Interviewer: A phenylalanine, with two methionines further along its helix, marks the site on our target, a DNA-binding helix-turn-helix protein from Fusobacterium.

The target sequence is: MAEIKDRILDLRIENSLTQSQMAKIFDVGISTISMWEQGQRIPRPNTLQEICDYFNVDMDYLMGRSDIRNRYQAGLKYDWENKKEEKENNIFSKLTDEELAKLEKFKNMSTVMFMNEGNDISDEDKETLATAYAEVLISQRKK

The starting minibinder, 75 residues long, is: SNMTEATIKMAIKFGEGESDVAVVVMLIVYTQEYLMKKKMGMPVSRKDLIEKIIREVRENEPELRRLWRELKRQQ

Predicted starting complex, target first:
């Protein structure tokens, strides 16, 4: 069973929030965020609900009783996310040679563009960019 | 915007044609916004990014093609 402390930490990290930013969002001290994430203190019920509302997750998820983040959106998104995960694992293999050439040209251009802006983009962000382009190329096939 | 023109000029240098310019521009502009938000610790969604790009391409393609032609003529 997952614990509340682990769910709070995961939600903060997944949303790229610092402890200070999270403290401001929930109007608590930074030490309070740290105590929640270490399991030294459990948020009060009102604060737990605020966390659920902010991150759009169900209370059952936050409390570690379920692995489904949001039952309403899971119903709408479950078929999409499962199909998307399979598609993403193979998305570049689904591109034509012409589309792969476009992707490669775009990757070279975007590298120059982001380096000129002084941005140091991670390998994960480069993969996000390439995946996004591949998805757009596939979406444009159905004209 | 200055980012749009800079992107089109770079796209022309890399041999991107008129038919691809809208996709290239919208990807660069909105992925840069996405990455900036992520760096600042703001919530980001790749699904929302892709949906926005597709919508913006549809809405702006005629104007971006026109701008591509103008900037191509200047080079």
């Amino acid at each position: 069973m997952a614990e509340i402390k682990d769910r709070i930490l995961d939600l903060r990290i997944e949303n790229s929030l610092t402890q200070s930013q999270m403290a401001k969002i929930f109007d608590v001290g930074i030490s309070t965020i740290s105590m929640w994430e270490q399991g030294q203190r459990i948020p009060r019920p009102n604060t737990l609900q605020e966390i659920c509302d902010y991150f759009n997750v169900d209370m059952d998820y936050l409390m570690g009783r379920s692995d489904i983040r949001n039952r309403y959106q899971a119903g709408l998104k479950y078929d999409w996310e499962n199909k998307k995960e399979e598609k993403e694992n193979n998305i570049f293999s689904k591109l034509t040679d012409e589309e792969l050439a476009k992707l490669e040209k775009f990757k070279n251009m975007s590298t120059v563009m982001f380096m000129n802006e002084g941005n140091d983009i991670s390998d994960e962000d480069k993969e996000t960019l390439a995946t996004a382009y591949a998805e757009v190329l596939i979406s444009q096939r159905k004209k | 915007s200055n980012m749009t023109e800079a992107t089109i000029k770079m796209a022309i240098k890399f041999g991107e044609g008129e038919s691809d310019v809208a996709v290239v521009v919208m990807l660069i502009v909105y992925t840069q916004e996405y990455l900036m938000k992520k760096k600042m610790g703001m919530p980001v969604s790749r699904k929302d990014l892709i949906e926005k790009i597709i919508r913006e391409v549809r809405e702006n393609e005629p104007e971006l093609r026109r701008l591509w032609r103008e900037l191509k003529r200047q080079q």

How do they meet?

Designer: All structures and binding effects here are computed, and none is measured. The binder's first helix lies against target Met109, Val112 and Met113. Its second crosses target Phe106, Leu129, Ala132 and Tyr133, and its third reaches target Thr128, Ala132 and Glu135. Every substitution is in the binder, and residue numbers above 75 always belong to the target.

Interviewer: With the starting design as the current lead, what does tryptophan in place of Phe14 do?

Designer: Phe14, in the first helix, rests on target Asn108, Met109 and Val112. The substitution is predicted to be neutral. Tryptophan covers the same residues, while binder Thr7 gains Met113 and binder Met10 loses Val112. The larger ring seems to find nothing more to cover.

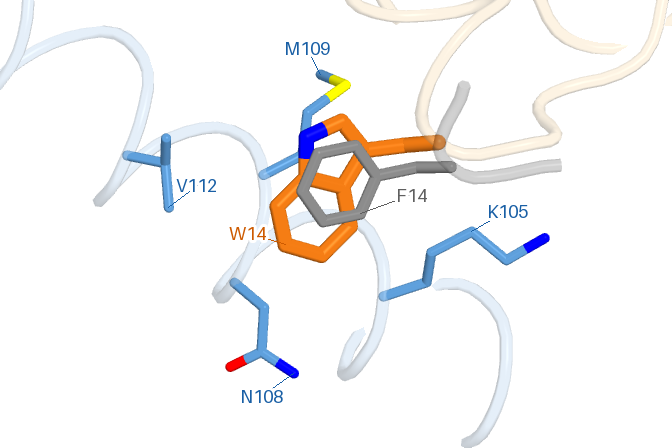
Tryptophan in place of Phe14 near target Asn108, Met109 and Val112, with the old side chain gray, the new one orange and target residues blue. These views use one predicted model apiece and draw its polar contacts as dashes; the text goes by what most predictions agree on, which may be fewer bonds.

Interviewer: And leucine in place of Met10, a turn away?

Designer: Met10 lies against target Met109, Val112 and Met113. Predicted affinity is about the same. Leucine keeps those contacts and binder Met3 settles against Met113, so either hydrophobic side chain appears to serve.

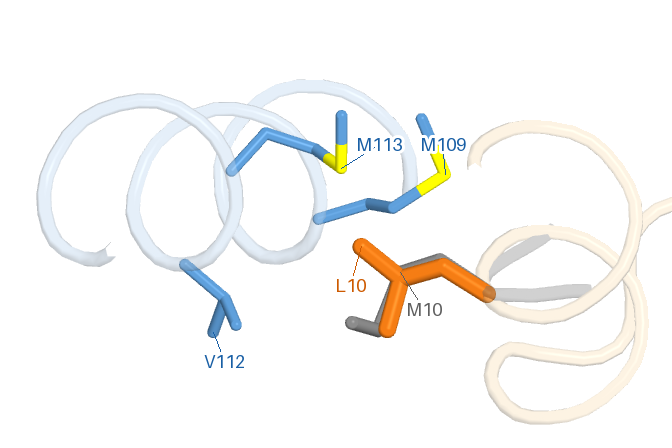
Leucine in place of Met10, with target Met109, Val112 and Met113.

Interviewer: What about histidine in place of Tyr34?

Designer: This second-helix tyrosine leans on target Thr128. The variant comes out level in the prediction. Histidine only grazes Thr128 and binder Asp20 loses its packing against Lys102, but binder Arg46 and Ile53 pick up Thr131 and Val136, respectively. The gains may offset the losses.

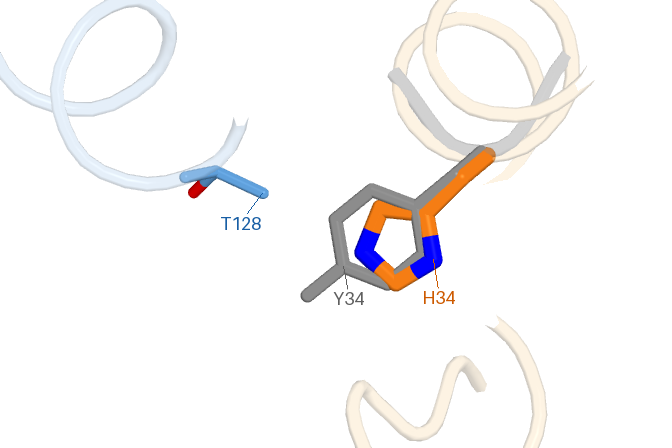
Histidine in place of Tyr34, beside target Thr128.

Interviewer: In the third helix, how does leucine in place of Val57 fare?

Designer: Val57 hardly reaches target Gln140. The calculation has no real preference. The longer leucine does rest against Gln140, but touching a flexible polar side chain probably offers little.

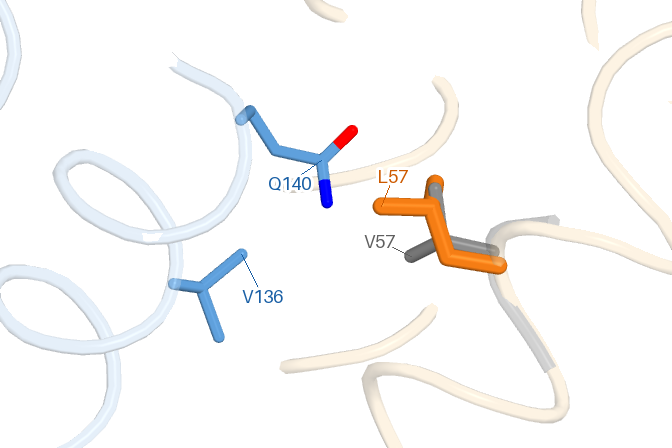
Leucine in place of Val57, with target Val136 and Gln140.

Interviewer: What happens with lysine in place of Ile54?

Designer: Ile54, on the same helix, brushes target Val136 and Ser139. The change is predicted to be neutral. Lysine lies against Ser139 and the binder shifts, but no salt bridge forms, which may be why the charge adds nothing.

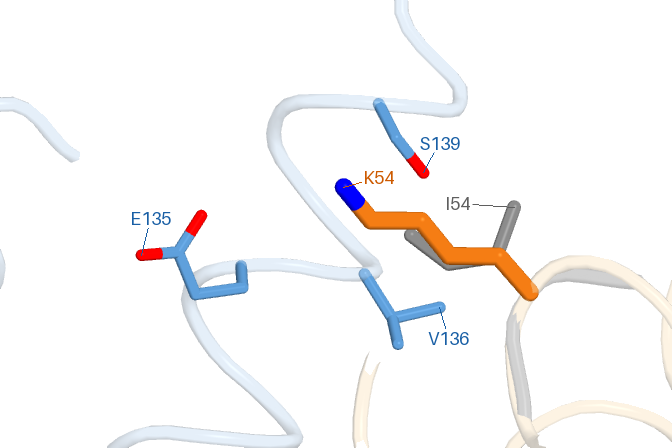
Lysine in place of Ile54, with target Glu135, Val136 and Ser139.

Interviewer: And glutamine in place of Lys47?

Designer: Lys47, also in the third helix, has no lasting contact with the target. Predicted affinity is essentially unchanged. Glutamine finds no partner either, although binder Thr7 meets Met113. This position seems to lie outside the interface.

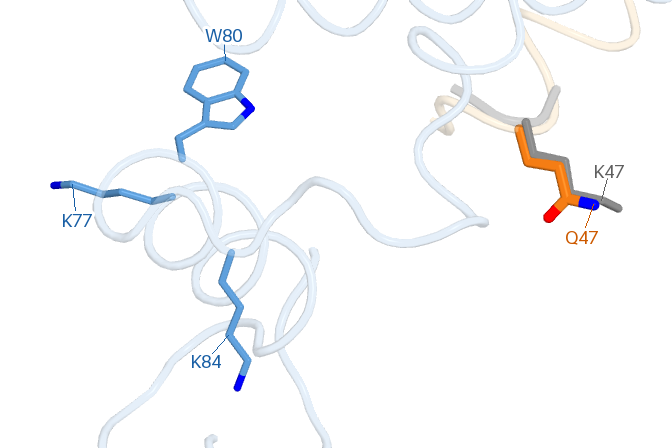
Glutamine in place of Lys47, with target Lys77, Trp80 and Lys84.

Interviewer: What does tryptophan in place of Ala11 do?

Designer: Ala11 sits in the first helix against target Met109. The variant is neither favored nor disfavored by the calculation. Tryptophan reaches Phe106 as well, and the binder moves: its Met3 meets Glu117 and its Glu16 forms a salt bridge with Lys105. However, its Phe14 leaves Val112, and its Gly15 loses a backbone hydrogen bond to Lys105. Making room for the ring apparently costs about as much as it brings.

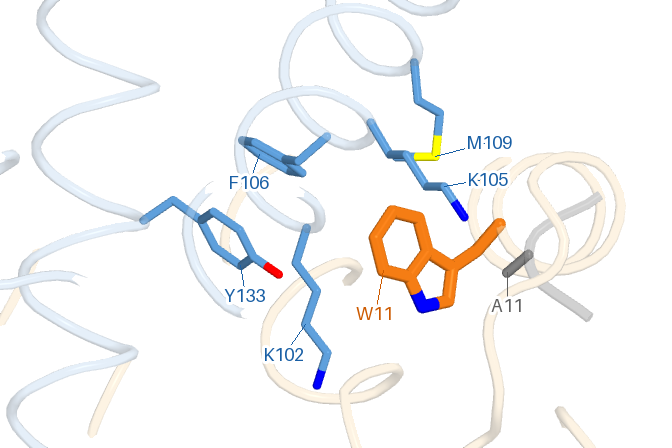
Tryptophan in place of Ala11, with target Lys105, Phe106 and Met109.

Interviewer: How about histidine in place of Met3?

Designer: Met3, near the start of the first helix, skims target Met113 and Glu117. This comes out even in the prediction. Histidine keeps only a faint touch on Glu117, while binder Thr7 contacts Met113. There was probably little to lose.

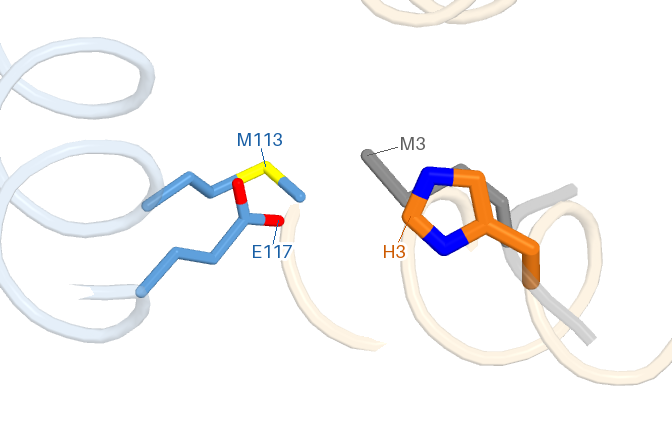
Histidine in place of Met3, with target Met113 and Glu117.

Interviewer: And asparagine in place of Met3?

Designer: The same light contacts are at stake, and the substitution is predicted to be neutral. Asparagine makes no steady contact, and binder Thr7 again meets Met113. Together, the variants suggest that this position contributes little.

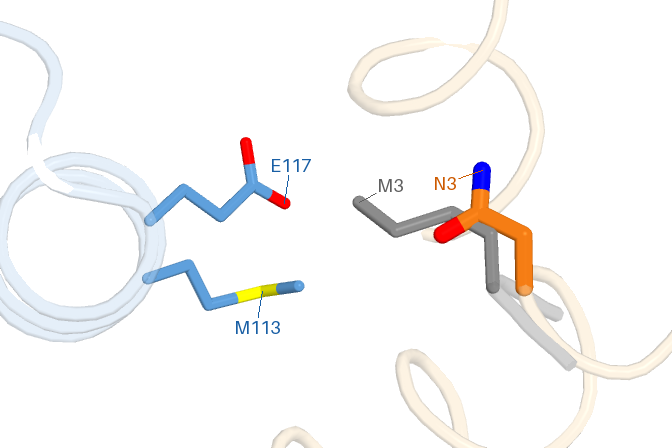
Asparagine in place of Met3, with target Met113 and Glu117.

Interviewer: What about tryptophan in place of Gly41?

Designer: Gly41 lies in the loop between the second and third helices, just within reach of the target's Leu17 and Gln21. The substitution is predicted to be strongly deleterious. The binder can no longer be placed reliably, so there are no new contacts to interpret. The loop may need glycine's backbone freedom, or it may lack room for so large a ring. The starting design remains the current lead.

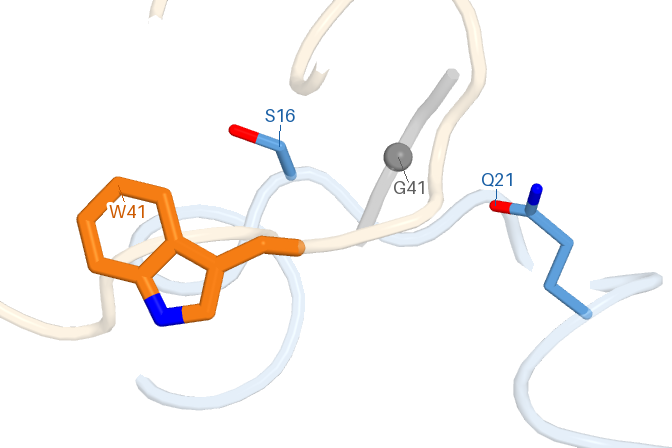
Tryptophan in place of Gly41, overlaid on the earlier design's pose, with target Ser16 and Gln21.

Interviewer: How does phenylalanine in place of Arg46 fare?

Designer: Arg46, in the third helix, rests on target Thr128. Phenylalanine is predicted to stabilize the complex, and this variant becomes the current lead. The ring lies on Thr131 and Ala132, and the binder shifts, bringing its Thr7 to Met113, its Leu35 to Thr128 and its Ile53 to Val136. Binder Lys38 loses its salt bridge to Asp125. A flat nonpolar ring plausibly suits the methyl groups of threonine and alanine better than a charged side chain does.

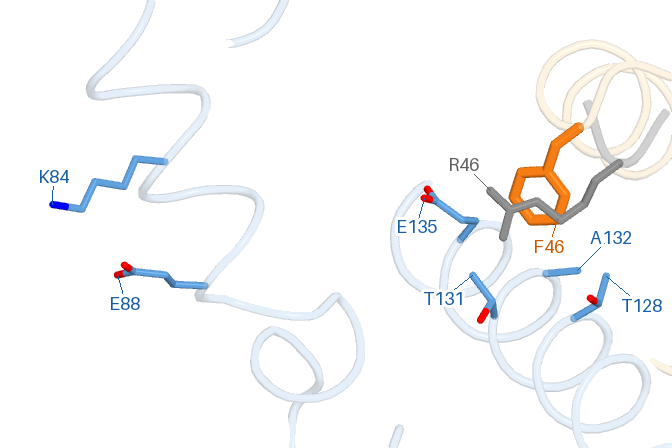
Phenylalanine in place of Arg46, with target Thr128, Thr131, Ala132 and Glu135.

Interviewer: With Phe46 carried forward, what does leucine in place of Val57 do?

Designer: Val57 still only brushes target Gln140. Predicted affinity stays about where it is. Leucine makes fuller contact with Gln140, as before, and that contact again seems to be worth little. Valine stays.

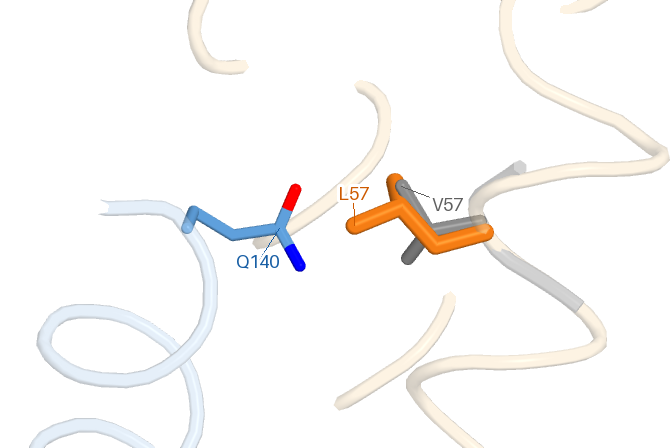
Leucine in place of Val57, beside target Gln140.

Interviewer: And glutamate in place of Asp20?

Designer: Asp20, early in the second helix, lies against target Lys102 and forms a salt bridge with it. The exchange is predicted to be neutral, so it is not kept. Glutamate preserves both interactions, presumably because the flexible lysine accommodates either length of acid.

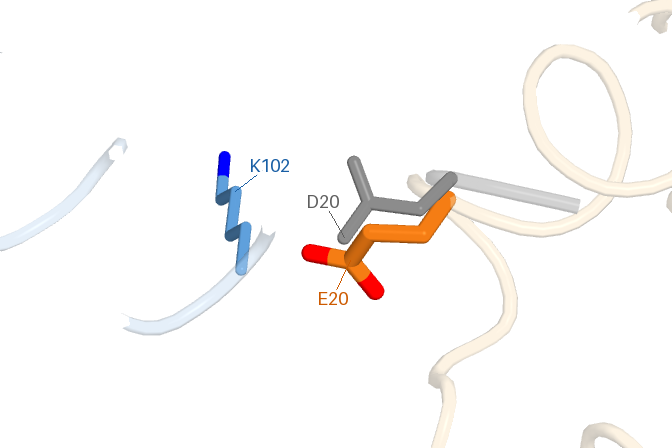
Glutamate in place of Asp20, beside target Lys102.

Interviewer: What happens with glycine in place of Ile50?

Designer: In the current lead, this third-helix isoleucine covers target Ala132, Glu135 and Val136. The variant comes out behind in the prediction. Glycine scarcely reaches them, and the binder repositions. Its Thr31 gains Phe114 and its Tyr34 hydrogen-bonds to Asp125, but its Leu27 loses Ala132, its Leu35 loses Thr128 and its Phe46 loses Thr131. Removing the side chain probably leaves a gap, and glycine may also loosen the helix.

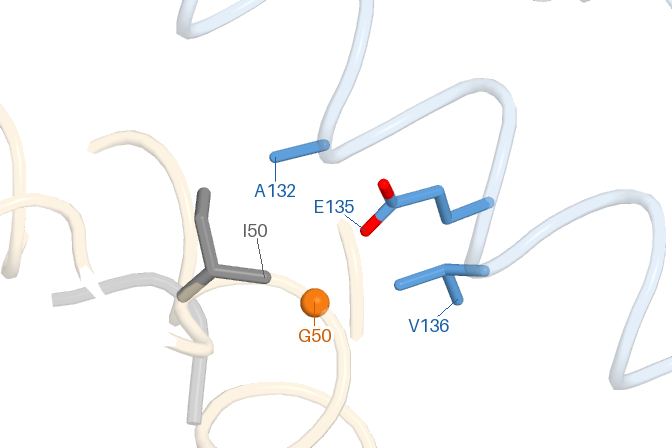
Glycine in place of Ile50, with target Ala132, Glu135 and Val136.

Interviewer: And glutamine in place of Ile50?

Designer: Compared with isoleucine on that same patch, glutamine is strongly disfavored by the calculation. It hydrogen-bonds to target Glu135 but gives up the packing, while binder Ile53 loses Val136 and binder Ile54 loses Ser139. Both variants point to a need for nonpolar bulk here, which a hydrogen bond apparently cannot replace. Ile50 stays.

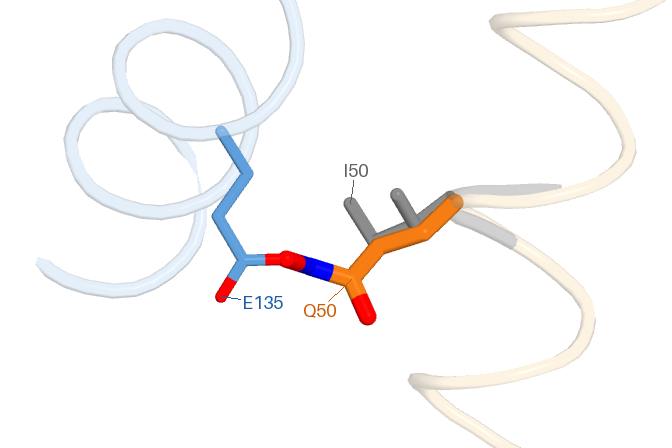
Glutamine in place of Ile50, beside target Glu135.

Interviewer: What about phenylalanine in place of Glu16?

Designer: Glu16, in the loop after the first helix, lies along target Lys105. Predicted affinity is higher, and Phe16 joins Phe46 in the current lead. The ring keeps the Lys105 contact and extends to Phe106 and Met109, though binder Val24 loses Phe106. The likely gain is burial of a hydrophobic patch that a carboxylate covers poorly.

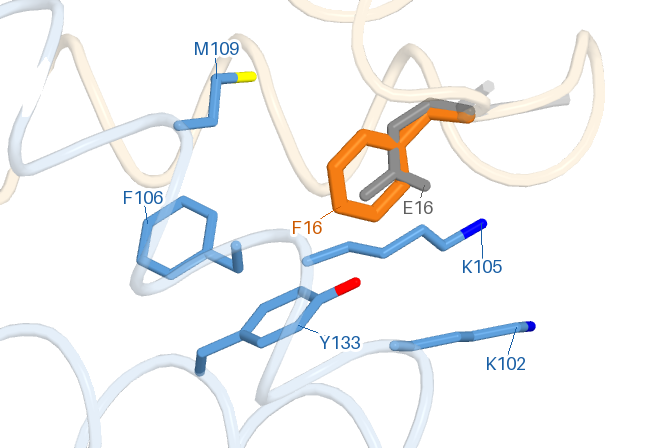
Phenylalanine in place of Glu16, with target Lys105, Phe106 and Met109.

Interviewer: On that background, how does leucine in place of Met10 fare?

Designer: Met10 still touches target Met109, Val112 and Met113. The two designs come out level in the prediction, so methionine remains. Leucine lets go of Val112, binder Thr7 loses Met113, and binder Ala11 gains Met109. It looks like a minor reshuffling over the same surface.

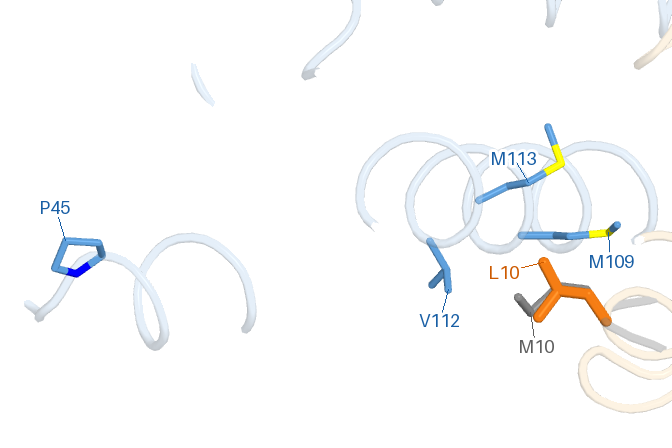
Leucine in place of Met10, with target Met109, Val112 and Met113.

Interviewer: What does valine in place of Leu27 do?

Designer: Leu27, midway along the second helix, contacts target Phe106, Ala132 and Tyr133. The substitution is predicted to be beneficial and enters the current lead. Valine keeps those partners and adds Val136, while binder Val24 regains Phe106 and binder Thr31 reaches Thr128. A shorter side chain may let the helix sit more snugly.

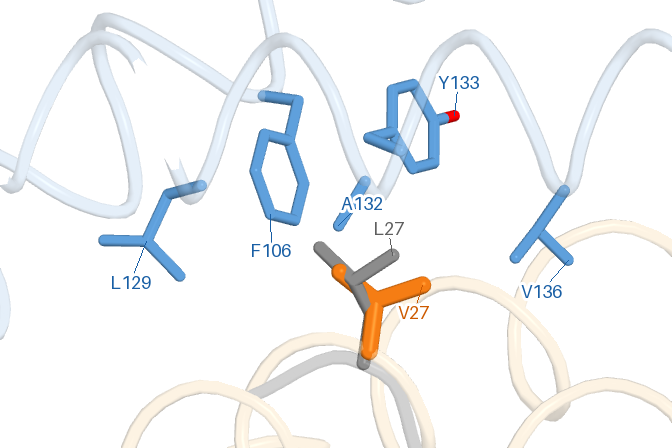
Valine in place of Leu27, with target Phe106, Ala132, Tyr133 and Val136.

Interviewer: Which design is best overall?

Designer: The one with phenylalanine in place of Glu16, valine in place of Leu27 and phenylalanine in place of Arg46. It comes out far ahead of the start in the prediction, and its interface is modelled with confidence.

Its sequence is: SNMTEATIKMAIKFGFGESDVAVVVMVIVYTQEYLMKKKMGMPVSFKDLIEKIIREVRENEPELRRLWRELKRQQ

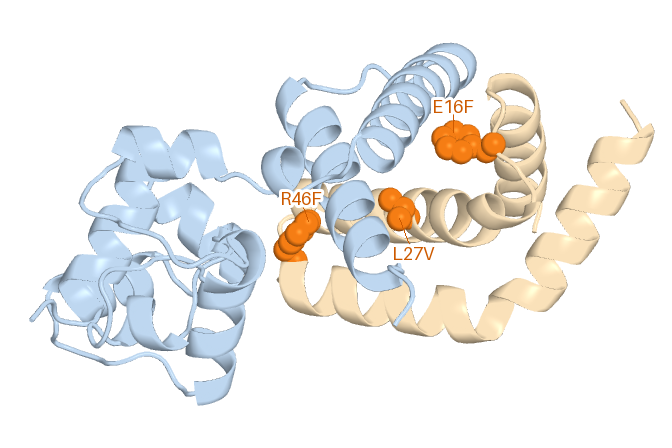
The whole final complex, with the target pale blue, the binder pale orange and the side chains that differ from the start as orange spheres.

Interviewer: So what does this target want from a binder?

Designer: The predictions favor well-fitted nonpolar cover over two neighboring patches. Around target Phe106 and Met109, they favor an aromatic ring at binder position 16, alongside hydrophobic residues at 10, 14 and 24. Along the target helix from Thr128 to Val136, they favor phenylalanine at 46 and isoleucine at 50. Between the patches, at 27, compact valine is preferred to leucine.

At the rim, either acid at binder position 20 pairs with target Lys102, and the substitutions tried at 3, 34, 47, 54 and 57 make little predicted difference. The calculation argues against stripping the side chain from position 50, making it polar, or putting a bulky ring in place of the loop's Gly41.